# Nanobody mutations at a helical site on ENY2

An arginine projects from a helix of the target, flanked by glutamates, and several side chains of the starting nanobody gather around it. The target is the transcription and mRNA export factor ENY2 from Trichinella. All structures and binding effects here are computed, and none is measured in a laboratory.

Target sequence: MSNRLTDNIEKRLIETGERERLTELLRSLLRSSNWAEKVREECLKIIKRDGIDGITVETVVTEILPTARRLVPESIKRQLLEQLQQFCEEETE

Starting nanobody (VHH): QVQLQESGGGLVQAGGSLRLSCAASGNISLGNEAGWYRQAPGKEREFVAAIESNGLLLYADSVKGRFTISRDNAKNTVYLQMNSLKPEDTAVYYCASNFNKYWGQGTQVTVSS

Folding the sequences together gives this model.
Amino acid sequence: MSNRLTDNIEKRLIETGERERLTELLRSLLRSSNWAEKVREECLKIIKRDGIDGITVETVVTEILPTARRLVPESIKRQLLEQLQQFCEEETE
Amino acid sequence: QVQLQESGGGLVQAGGSLRLSCAASGNISLGNEAGWYRQAPGKEREFVAAIESNGLLLYADSVKGRFTISRDNAKNTVYLQMNSLKPEDTAVYYCASNFNKYWGQGTQVTVSS
């Protein structure tokens, strides 16, 4: 899988409106899960560790991103990957 | 051969309502995933609404609370109820299915002030 193939898929996702649909799907699935609550709990740990005076929104976001990605339920990742695979197959047919 | 066919477009005054329909023929099932997209002159196509195989409803922020997507599996038909229409909603509305593999010809919606 080359960067050129990835760039072509991204362009077609934008042009067809599929990226916007998948973004709304992700948001909806995350809202119906406990993801936001778990991320909030991890953010609170950072705030307790560093204190309110020692943080900014940007520093908390930067530190939490890897954890927030790991906290995404695997079922949600799988659903998005399945739809991306279908999109890629439909684009090549 | 037309496999998705939109209907229900037209001219309506701002604040009014329209109901679009999309019927599928052939081997195309709207039960997997189906949605509505729109394209105004000089703009790129944009997502409006979708209904997933499990019944989950998705809406673009610009239409939430005003538009409702629904599906009748027995008729293999998807609907878009559009309420509180604004001039900004003027566009050709397209039905799409199977992760944007199949597209209809579009139906014109024009909202006058």
């Amino acid at each position: 899988m080359s960067n050129r193939l990835t760039d072509n898929i991204e362009k077609r996702l934008i042009e067809t409106g599929e990226r916007e649909r998948l973004t709304e799907l992700l948001r909806s699935l995350l809202r119906s899960s406990n993801w936001a609550e778990k991320v909030r709990e991890e953010c609170l740990k950072i705030i307790k560790r560093d204190g309110i005076d020692g943080i900014t929104v940007e520093t908390v976001v930067t530190e939490i991103l890897p954890t927030a990605r790991r906290l995404v339920p695997e079922s949600i990742k799988r659903q998005l990957l399945e739809q991306l695979q279908q999109f890629c197959e439909e684009e090549t047919e | 051969q037309v496999q998705l066919q939109e209907s229900g477009g037209g001219l309506v005054q701002a604040g009014g309502s329209l109901r679009l329909s999309c019927a599928a023929s052939g081997n195309i099932s709207l039960g997997n995933e189906a949605g509505w997209y729109r394209q105004a002159p000089g703009k790129e196509r944009e997502f409006v609404a979708a209904i997933e195989s499990n019944g989950l409803l998705l809406y673009a922020d610009s239409v939430k609370g005003r538009f409702t997507i629904s599906r009748d599996n027995a008729k293999n038909t998807v609907y878009l109820q559009m309420n509180s229409l604004k001039p900004e909603d003027t566009a050709v509305y397209y039905c799409a299915s199977n992760f944007n593999k199949y597209w209809g010809q579009g139906t014109q919606v024009t909202v006058s002030s």

Numbering is sequential along each chain, with no antibody scheme. The arginine is target R21, which forms salt bridges with binder E33 in CDR1 and E52 in CDR2. The binder's framework lies along the same helix, while CDR3 reaches target Q83, Q86, E90 and E93. Every mutation is in the binder, and each mutant is made from and compared with the working design, the best so far.

## L58Y + N98S

Binder L58 in CDR2 rests on target E24 and L25, and N98 in CDR3 grazes target E90. With L58Y + N98S introduced, predicted affinity falls. The mutant has no reliable pose, so contacts cannot explain the loss. The starting sequence remains the working design.

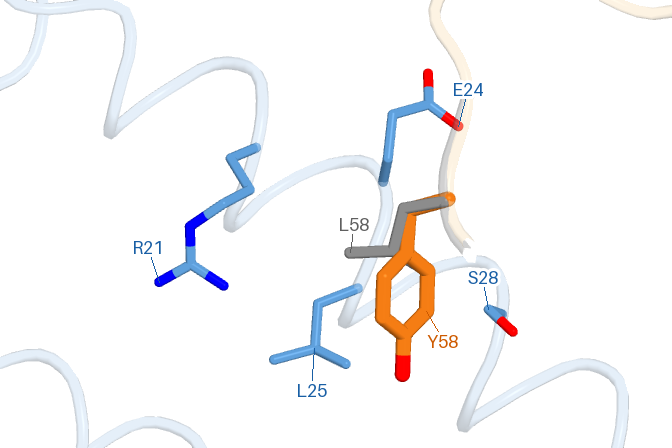
L58Y overlaid on the earlier pose, with the old side chain gray, the new one orange and target R21, E24, L25 and S28 blue. These views use one predicted model apiece and draw its polar contacts as dashes; a bond that most other predictions lack is treated as absent in the text.

## E33Q + L58Y

Binder E33 pairs with target R21, while L58 lies against target E24 and L25. The predicted effect on binding is unfavorable, and both mutations are dropped. The binding geometry is uncertain. Neutral glutamine cannot keep the salt bridge, but its effect is inseparable from the tyrosine's.

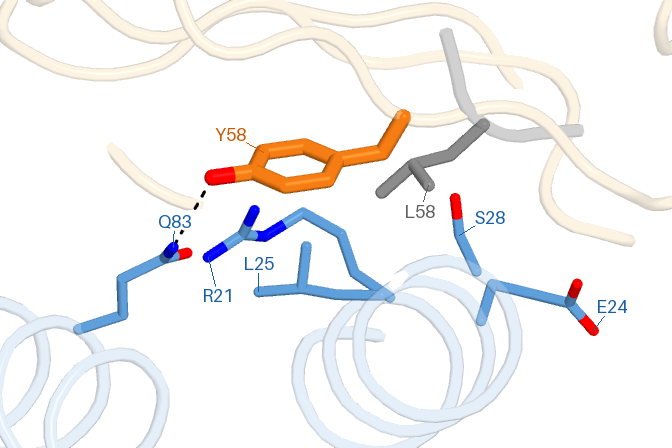
L58Y beside target R21, E24, L25 and S28.

## F99W + K101R

In CDR3, F99 leans on target Q83 and Q86, and K101 touches target E90 and pairs with target E93. Were the binder to take on both mutations, the expected result would be weaker binding. No dependable pose emerges. Arginine preserves the charge, but both replacements are larger and may be harder to accommodate.

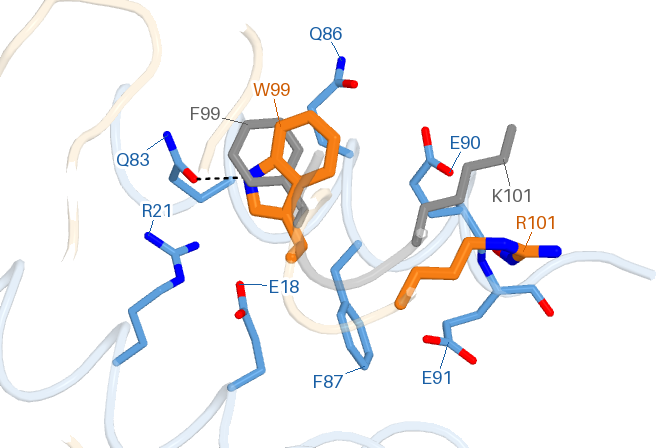
F99W + K101R near target Q83, Q86, F87 and E90.

## L58I + F99Y + K101R

These conservative mutations alter the side chains on target E24 and L25 (binder L58), Q83 and Q86 (binder F99), and E90 and E93 (binder K101). With them introduced, modelled affinity drops. The mutant cannot be placed with confidence, leaving the cause open.

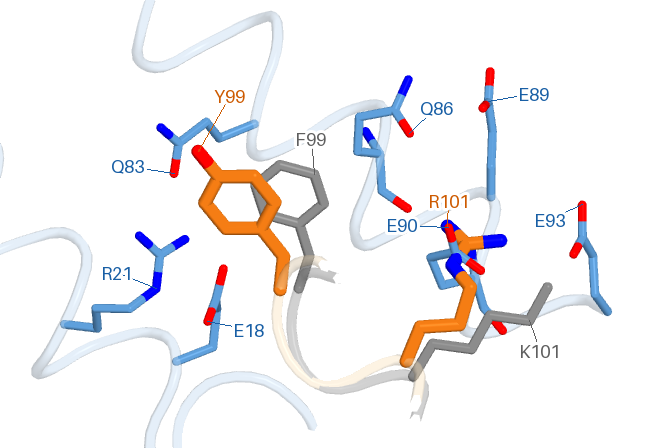
F99Y + K101R overlaid on the earlier pose, near target Q83, Q86, E90 and E93.

## L58I + Y59I + K101V

Binder L58 covers target E24 and L25, its neighbour Y59 brushes target E24, and K101 meets target E90 and E93. The prediction for this set is unfavorable. No pose is settled, although valine necessarily gives up the salt bridge to target E93, which may contribute.

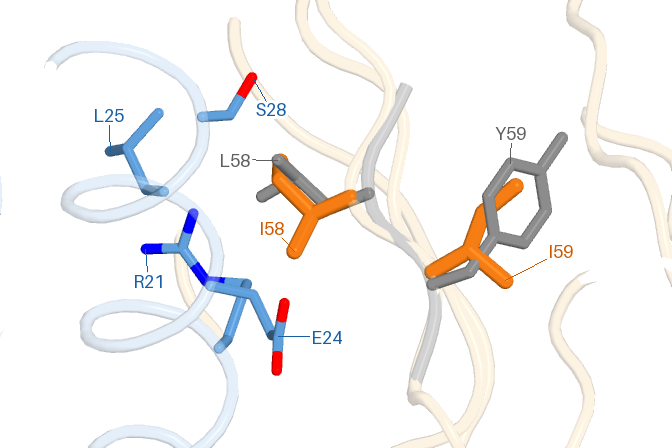
L58I + Y59I overlaid on the earlier pose, near target R21, E24 and L25.

## E33Y + A50W + K101E

Binder E33 and A50 (CDR2) both touch target R21, and K101 pairs with target E93. Taking on these mutations is expected to weaken binding. Without a trustworthy pose, one can only infer that two large rings might crowd target R21, or that the acidic end of the target might repel the new glutamate.

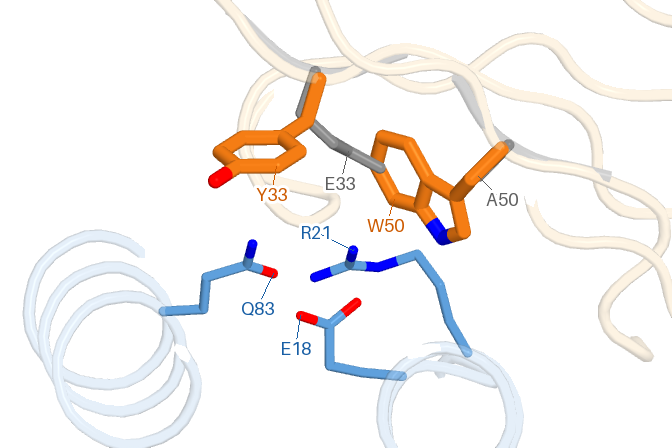
E33Y + A50W overlaid on the earlier pose, near target E18, R21 and Q83.

## E33M + N98R + K101R

Still in the starting sequence, E33 and K101 form salt bridges to target R21 and E93 respectively, and N98 just reaches target E90. With these mutations introduced, predicted affinity rises, and all three enter the working design.

Binder M33 lies against target R21, R98 skims target Q86 and E90, and R101 rests on target E90. Both old salt bridges are gone, but framework Y37 gains a hydrogen bond to target E18, and D61 a salt bridge to target R27. A more positive binder plausibly suits this glutamate-rich surface, though no single mutation can be credited.

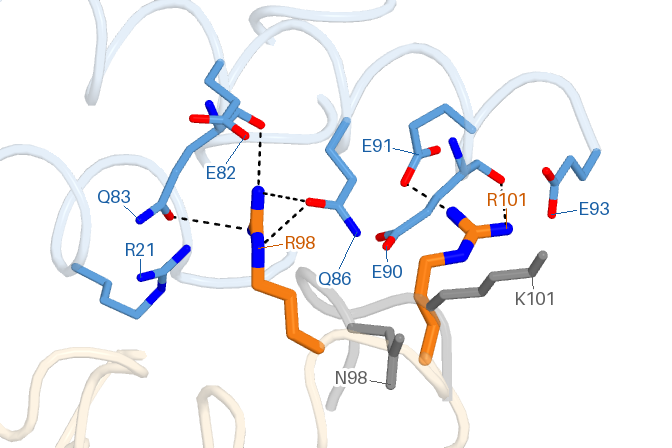
N98R + K101R near target Q83, Q86, E90 and E93.

## A50P + R98P

Binder A50 sits against target R21, and R98 lightly touches target Q86 and E90. The computed effect of the two prolines is strongly unfavorable, and neither is kept. No reliable pose results. Proline restricts the backbone and lacks an amide hydrogen, so it may distort the strand or loop that carries it.

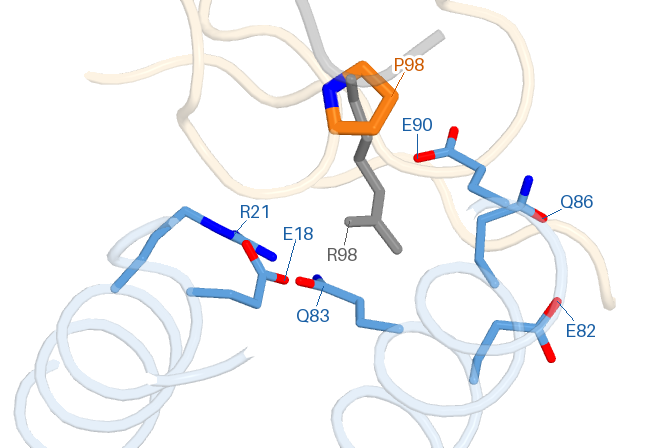
R98P near target E82, Q83, Q86 and E90.

## M33Q + N100R

Binder M33 contacts target R21, while N100 in CDR3, originally hydrogen-bonded to target E18, now has no steady partner. Were the binder to take on this pair, the predicted result would be better binding. Both are carried forward.

Binder R100 lies along target E18 and forms a salt bridge with it, whereas Q33 only grazes target R21. Elsewhere, R101 slips off target E90, and framework E44 meets the like-charged target E15. The new ion pair may outweigh these costs, but the two mutations are not tested separately.

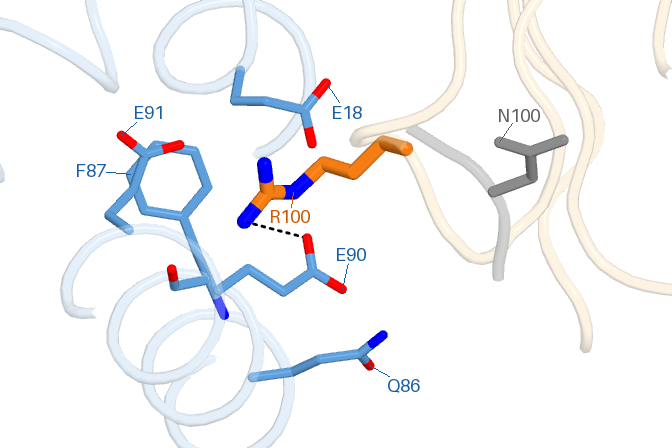
N100R with the old binder overlaid on the new pose, near target E18, F87 and E90.

## L58Y + F99T

Binder L58 still rests on target E24 and L25, but F99 now only skims target Q86 and E90. With L58Y + F99T introduced, computed affinity rises, and the mutant becomes the working design.

Binder Y58 keeps leucine's contacts and adds packing and a hydrogen bond with target R21, while T99 hydrogen-bonds to target E90. Target Q83 gains a hydrogen bond from binder Q33 and packing from R98, and binder L56 settles on target S28. Both new hydroxyl groups probably suit this polar surface. Q33 and Y58 together fare worse on the starting sequence, so their value appears to depend on the surrounding residues.

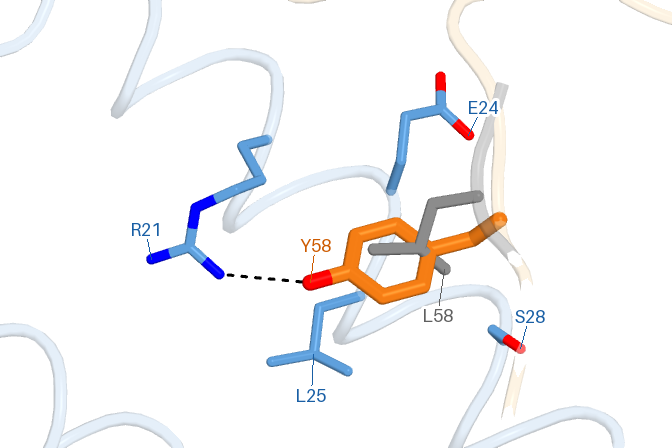
L58Y with target R21, E24, L25 and S28.

## E52S + L56Y

In CDR2, E52 pairs with target R21, touches target L25 and hydrogen-bonds to target Q83, while L56 covers target S28 and L29. For binding, the prediction is highly unfavorable, and the working design stands. The pose is unresolved. Serine is probably too short to link the two helices as glutamate does, and tyrosine may fit poorly.

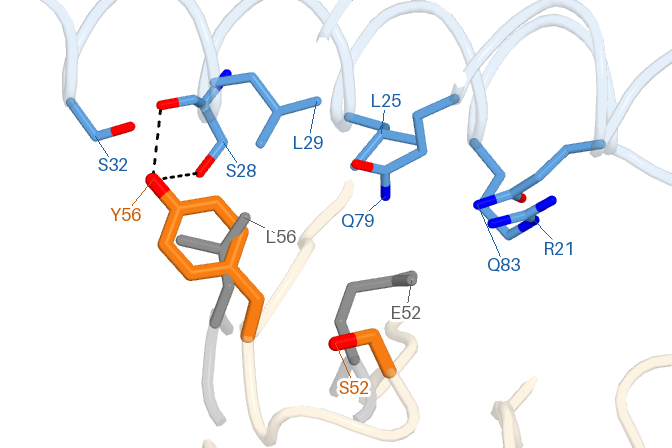
E52S + L56Y near target R21, L25, S28, L29 and Q83.

## Y59W + T99I + R100K

Binder Y59 brushes target E24, T99 hydrogen-bonds to target E90, and R100 pairs with target E18 while its backbone bonds to target E90. Adopting these mutations would bring a predicted loss in binding, so they are set aside.

Binder W59 remains peripheral, I99 loses the hydrogen bond, and K100 keeps the backbone bond but not the salt bridge. Hydrogen bonds from binder Q33 to target Q83 and from binder R45 to target E15 also disappear, though F47 gains one to target E20. The net loss of polar contacts is a likely cause.

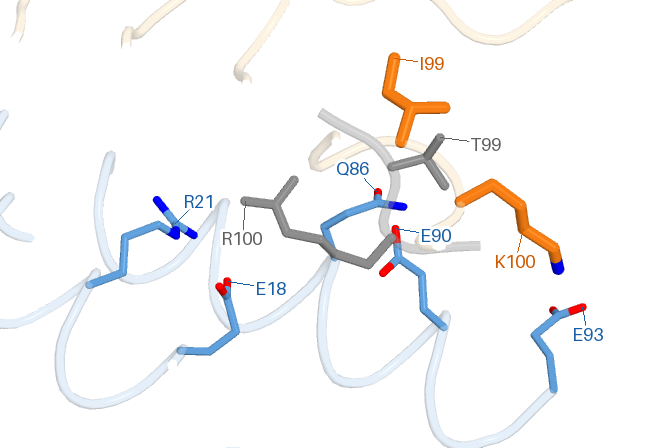
T99I + R100K near target E18, R21, Q86 and E90.

## A50R + T99I

Binder A50 is in slight contact with target R21, and T99 bonds to target E90. With both replaced, predicted affinity falls sharply. No clear pose is found, but a long cation at position 50 could crowd and repel target R21, and isoleucine lacks threonine's hydroxyl.

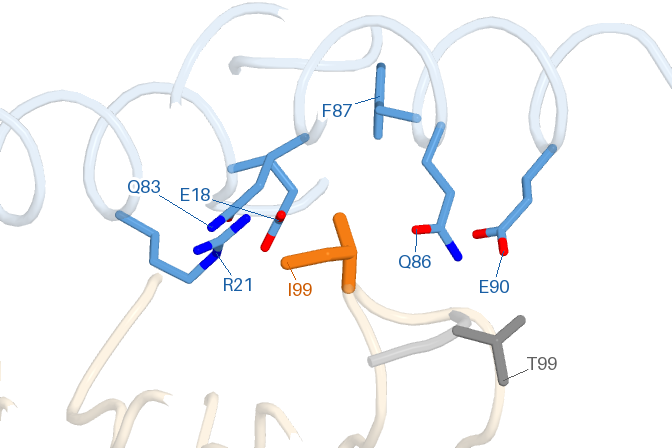
T99I overlaid on the earlier pose, near target Q86, F87 and E90.

## E52F + Y58Q

Binder E52 and Y58 hold target R21 by a salt bridge and a hydrogen bond respectively, and both touch target L25. The modelled effect of replacing them is very unfavorable. The mutant's placement is uncertain, but removing both the counter-charge and the tyrosine ring probably undoes much of the cradle around target R21.

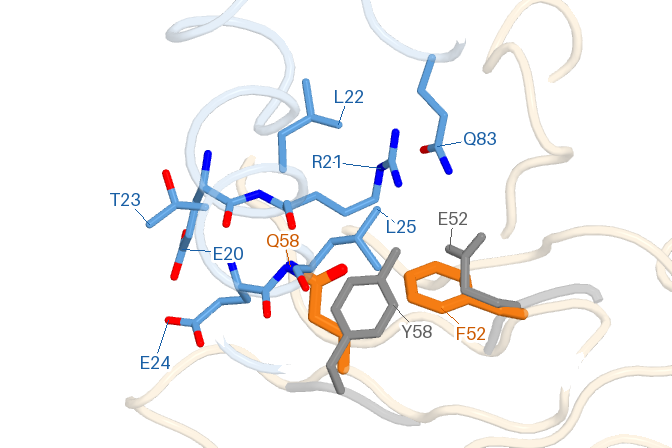
E52F + Y58Q overlaid on the earlier pose, near target R21, E24, L25 and Q83.

## L56V + R98G + T99K

Binder L56 contacts target S28 and L29, R98 lies across target Q83 and Q86 and hydrogen-bonds to the latter, and T99 bonds to target E90. Were the binder to take on all three mutations, a large loss of binding would be expected. There is no firm pose to inspect. Valine shortens one packing side chain, and glycine removes another and may loosen CDR3.

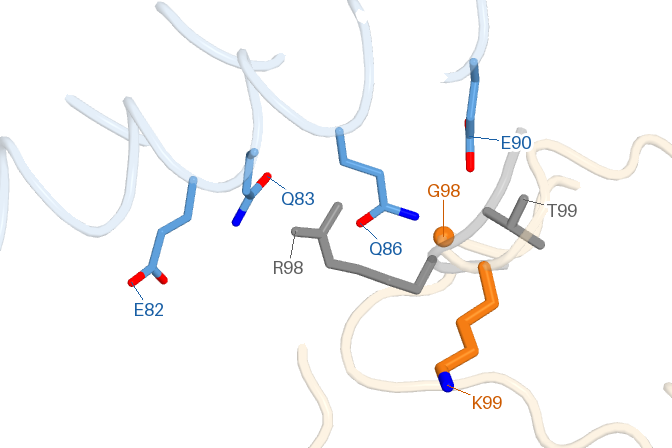
R98G + T99K overlaid on the earlier pose, near target E82, Q83, Q86 and E90.

## Q33H + E52L

Binder Q33 and E52 both hydrogen-bond to target Q83, and E52 also pairs with target R21. With Q33H + E52L introduced, computed affinity drops steeply. No convincing pose remains. Leucine can make neither of glutamate's polar contacts, a plausible cause, although histidine may share the responsibility.

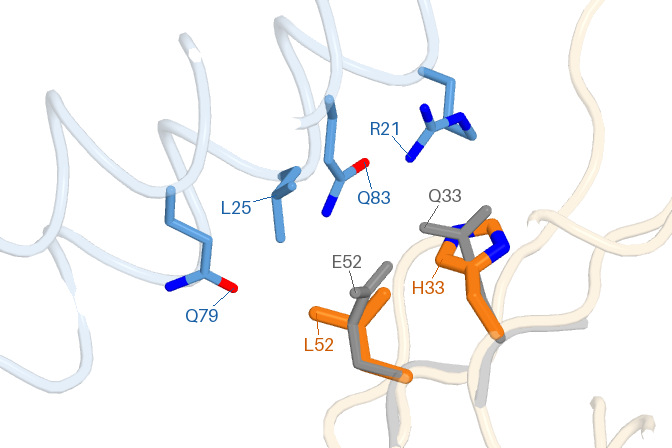
Q33H + E52L overlaid on the earlier pose, near target R21, L25, Q79 and Q83.

## Y58L + R98N

These mutations restore two starting residues, replacing Y58 on target R21, E24 and L25, and R98 on target Q83 and Q86. The predicted effect is unfavorable.

Binder L58 still covers target E24 and L25 but misses target R21, and N98 merely grazes target Q86 and E90. Binder Q33 also loses its bond to target Q83, and R45 its backbone bond to target E15. The shorter side chains seem unable to reach the same partners.

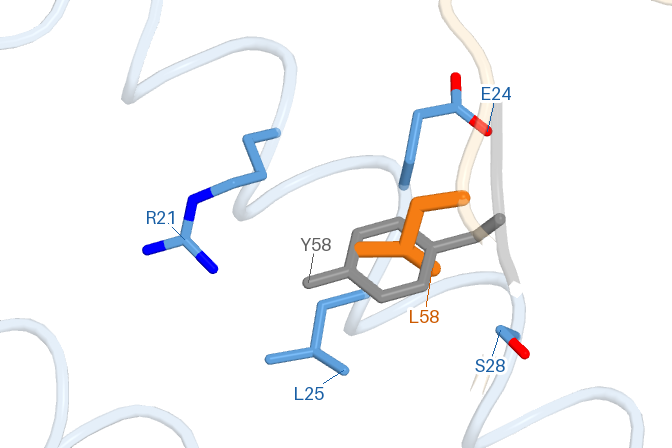
Y58L beside target R21, E24, L25 and S28.

## L56Y + Y58W + R98I

Binder L56 sits on target S28 and L29, while Y58 and R98 hydrogen-bond to target R21 and Q86 respectively. Taking on these mutations is predicted to weaken binding greatly, and none is kept. The pose is undetermined. Two bulkier rings may overfill the space along the helix, and isoleucine offers no side-chain hydrogen bond.

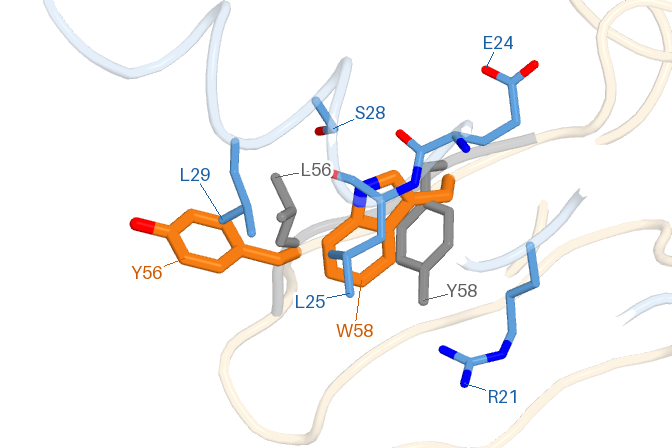
L56Y + Y58W overlaid on the earlier pose, near target R21, L25, S28 and L29.

## The final design

The best design overall is the working design reached with L58Y + F99T. It differs from the start by E33Q + L58Y + N98R + F99T + N100R + K101R and is predicted to bind far better, with a confidently modelled interface.

Final sequence: QVQLQESGGGLVQAGGSLRLSCAASGNISLGNQAGWYRQAPGKEREFVAAIESNGLLYYADSVKGRFTISRDNAKNTVYLQMNSLKPEDTAVYYCASRTRRYWGQGTQVTVSS

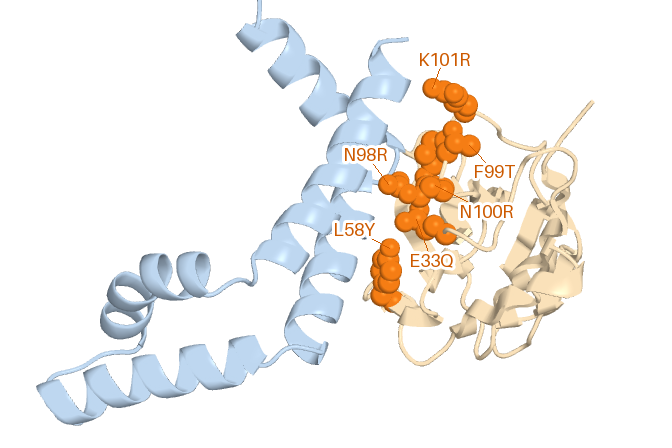
The final complex, with the target pale blue, the binder pale orange and the side chains that differ from the start as orange spheres.

## What ENY2 wants from a binder

The predictions favor surrounding target R21 with an acid at binder position 52 and, alongside the final CDR3, a tyrosine at 58. Every mutant lacking E52 fares far worse, though each carries a second mutation. Binder position 33 can do without its acid, and glutamine there bonds to target Q83. A small residue at 50 and leucine at 56, against target S28 and L29, are preferred in the combinations tried.

In CDR3, the predictions favor polar and positive side chains: R98 on target Q83 and Q86, T99 on target E90, R100 on target E18, and R101 on target E90 and E93. The unmutated framework also carries the modelled interface. Binder Y37 and F47 flank target R21, R45 bonds to the target backbone, and D61 and K64 pair with target R27 and E24.

The changes to avoid are those that accompany predicted losses: removing the acid at 52, bulk or proline at 50, tyrosine or valine at 56, proline, glycine or isoleucine at 98, and isoleucine at 99. Positive charge alone is not enough, as the mutants containing A50R and T99K suggest. Because all mutations come in groups, each single-position preference remains an inference.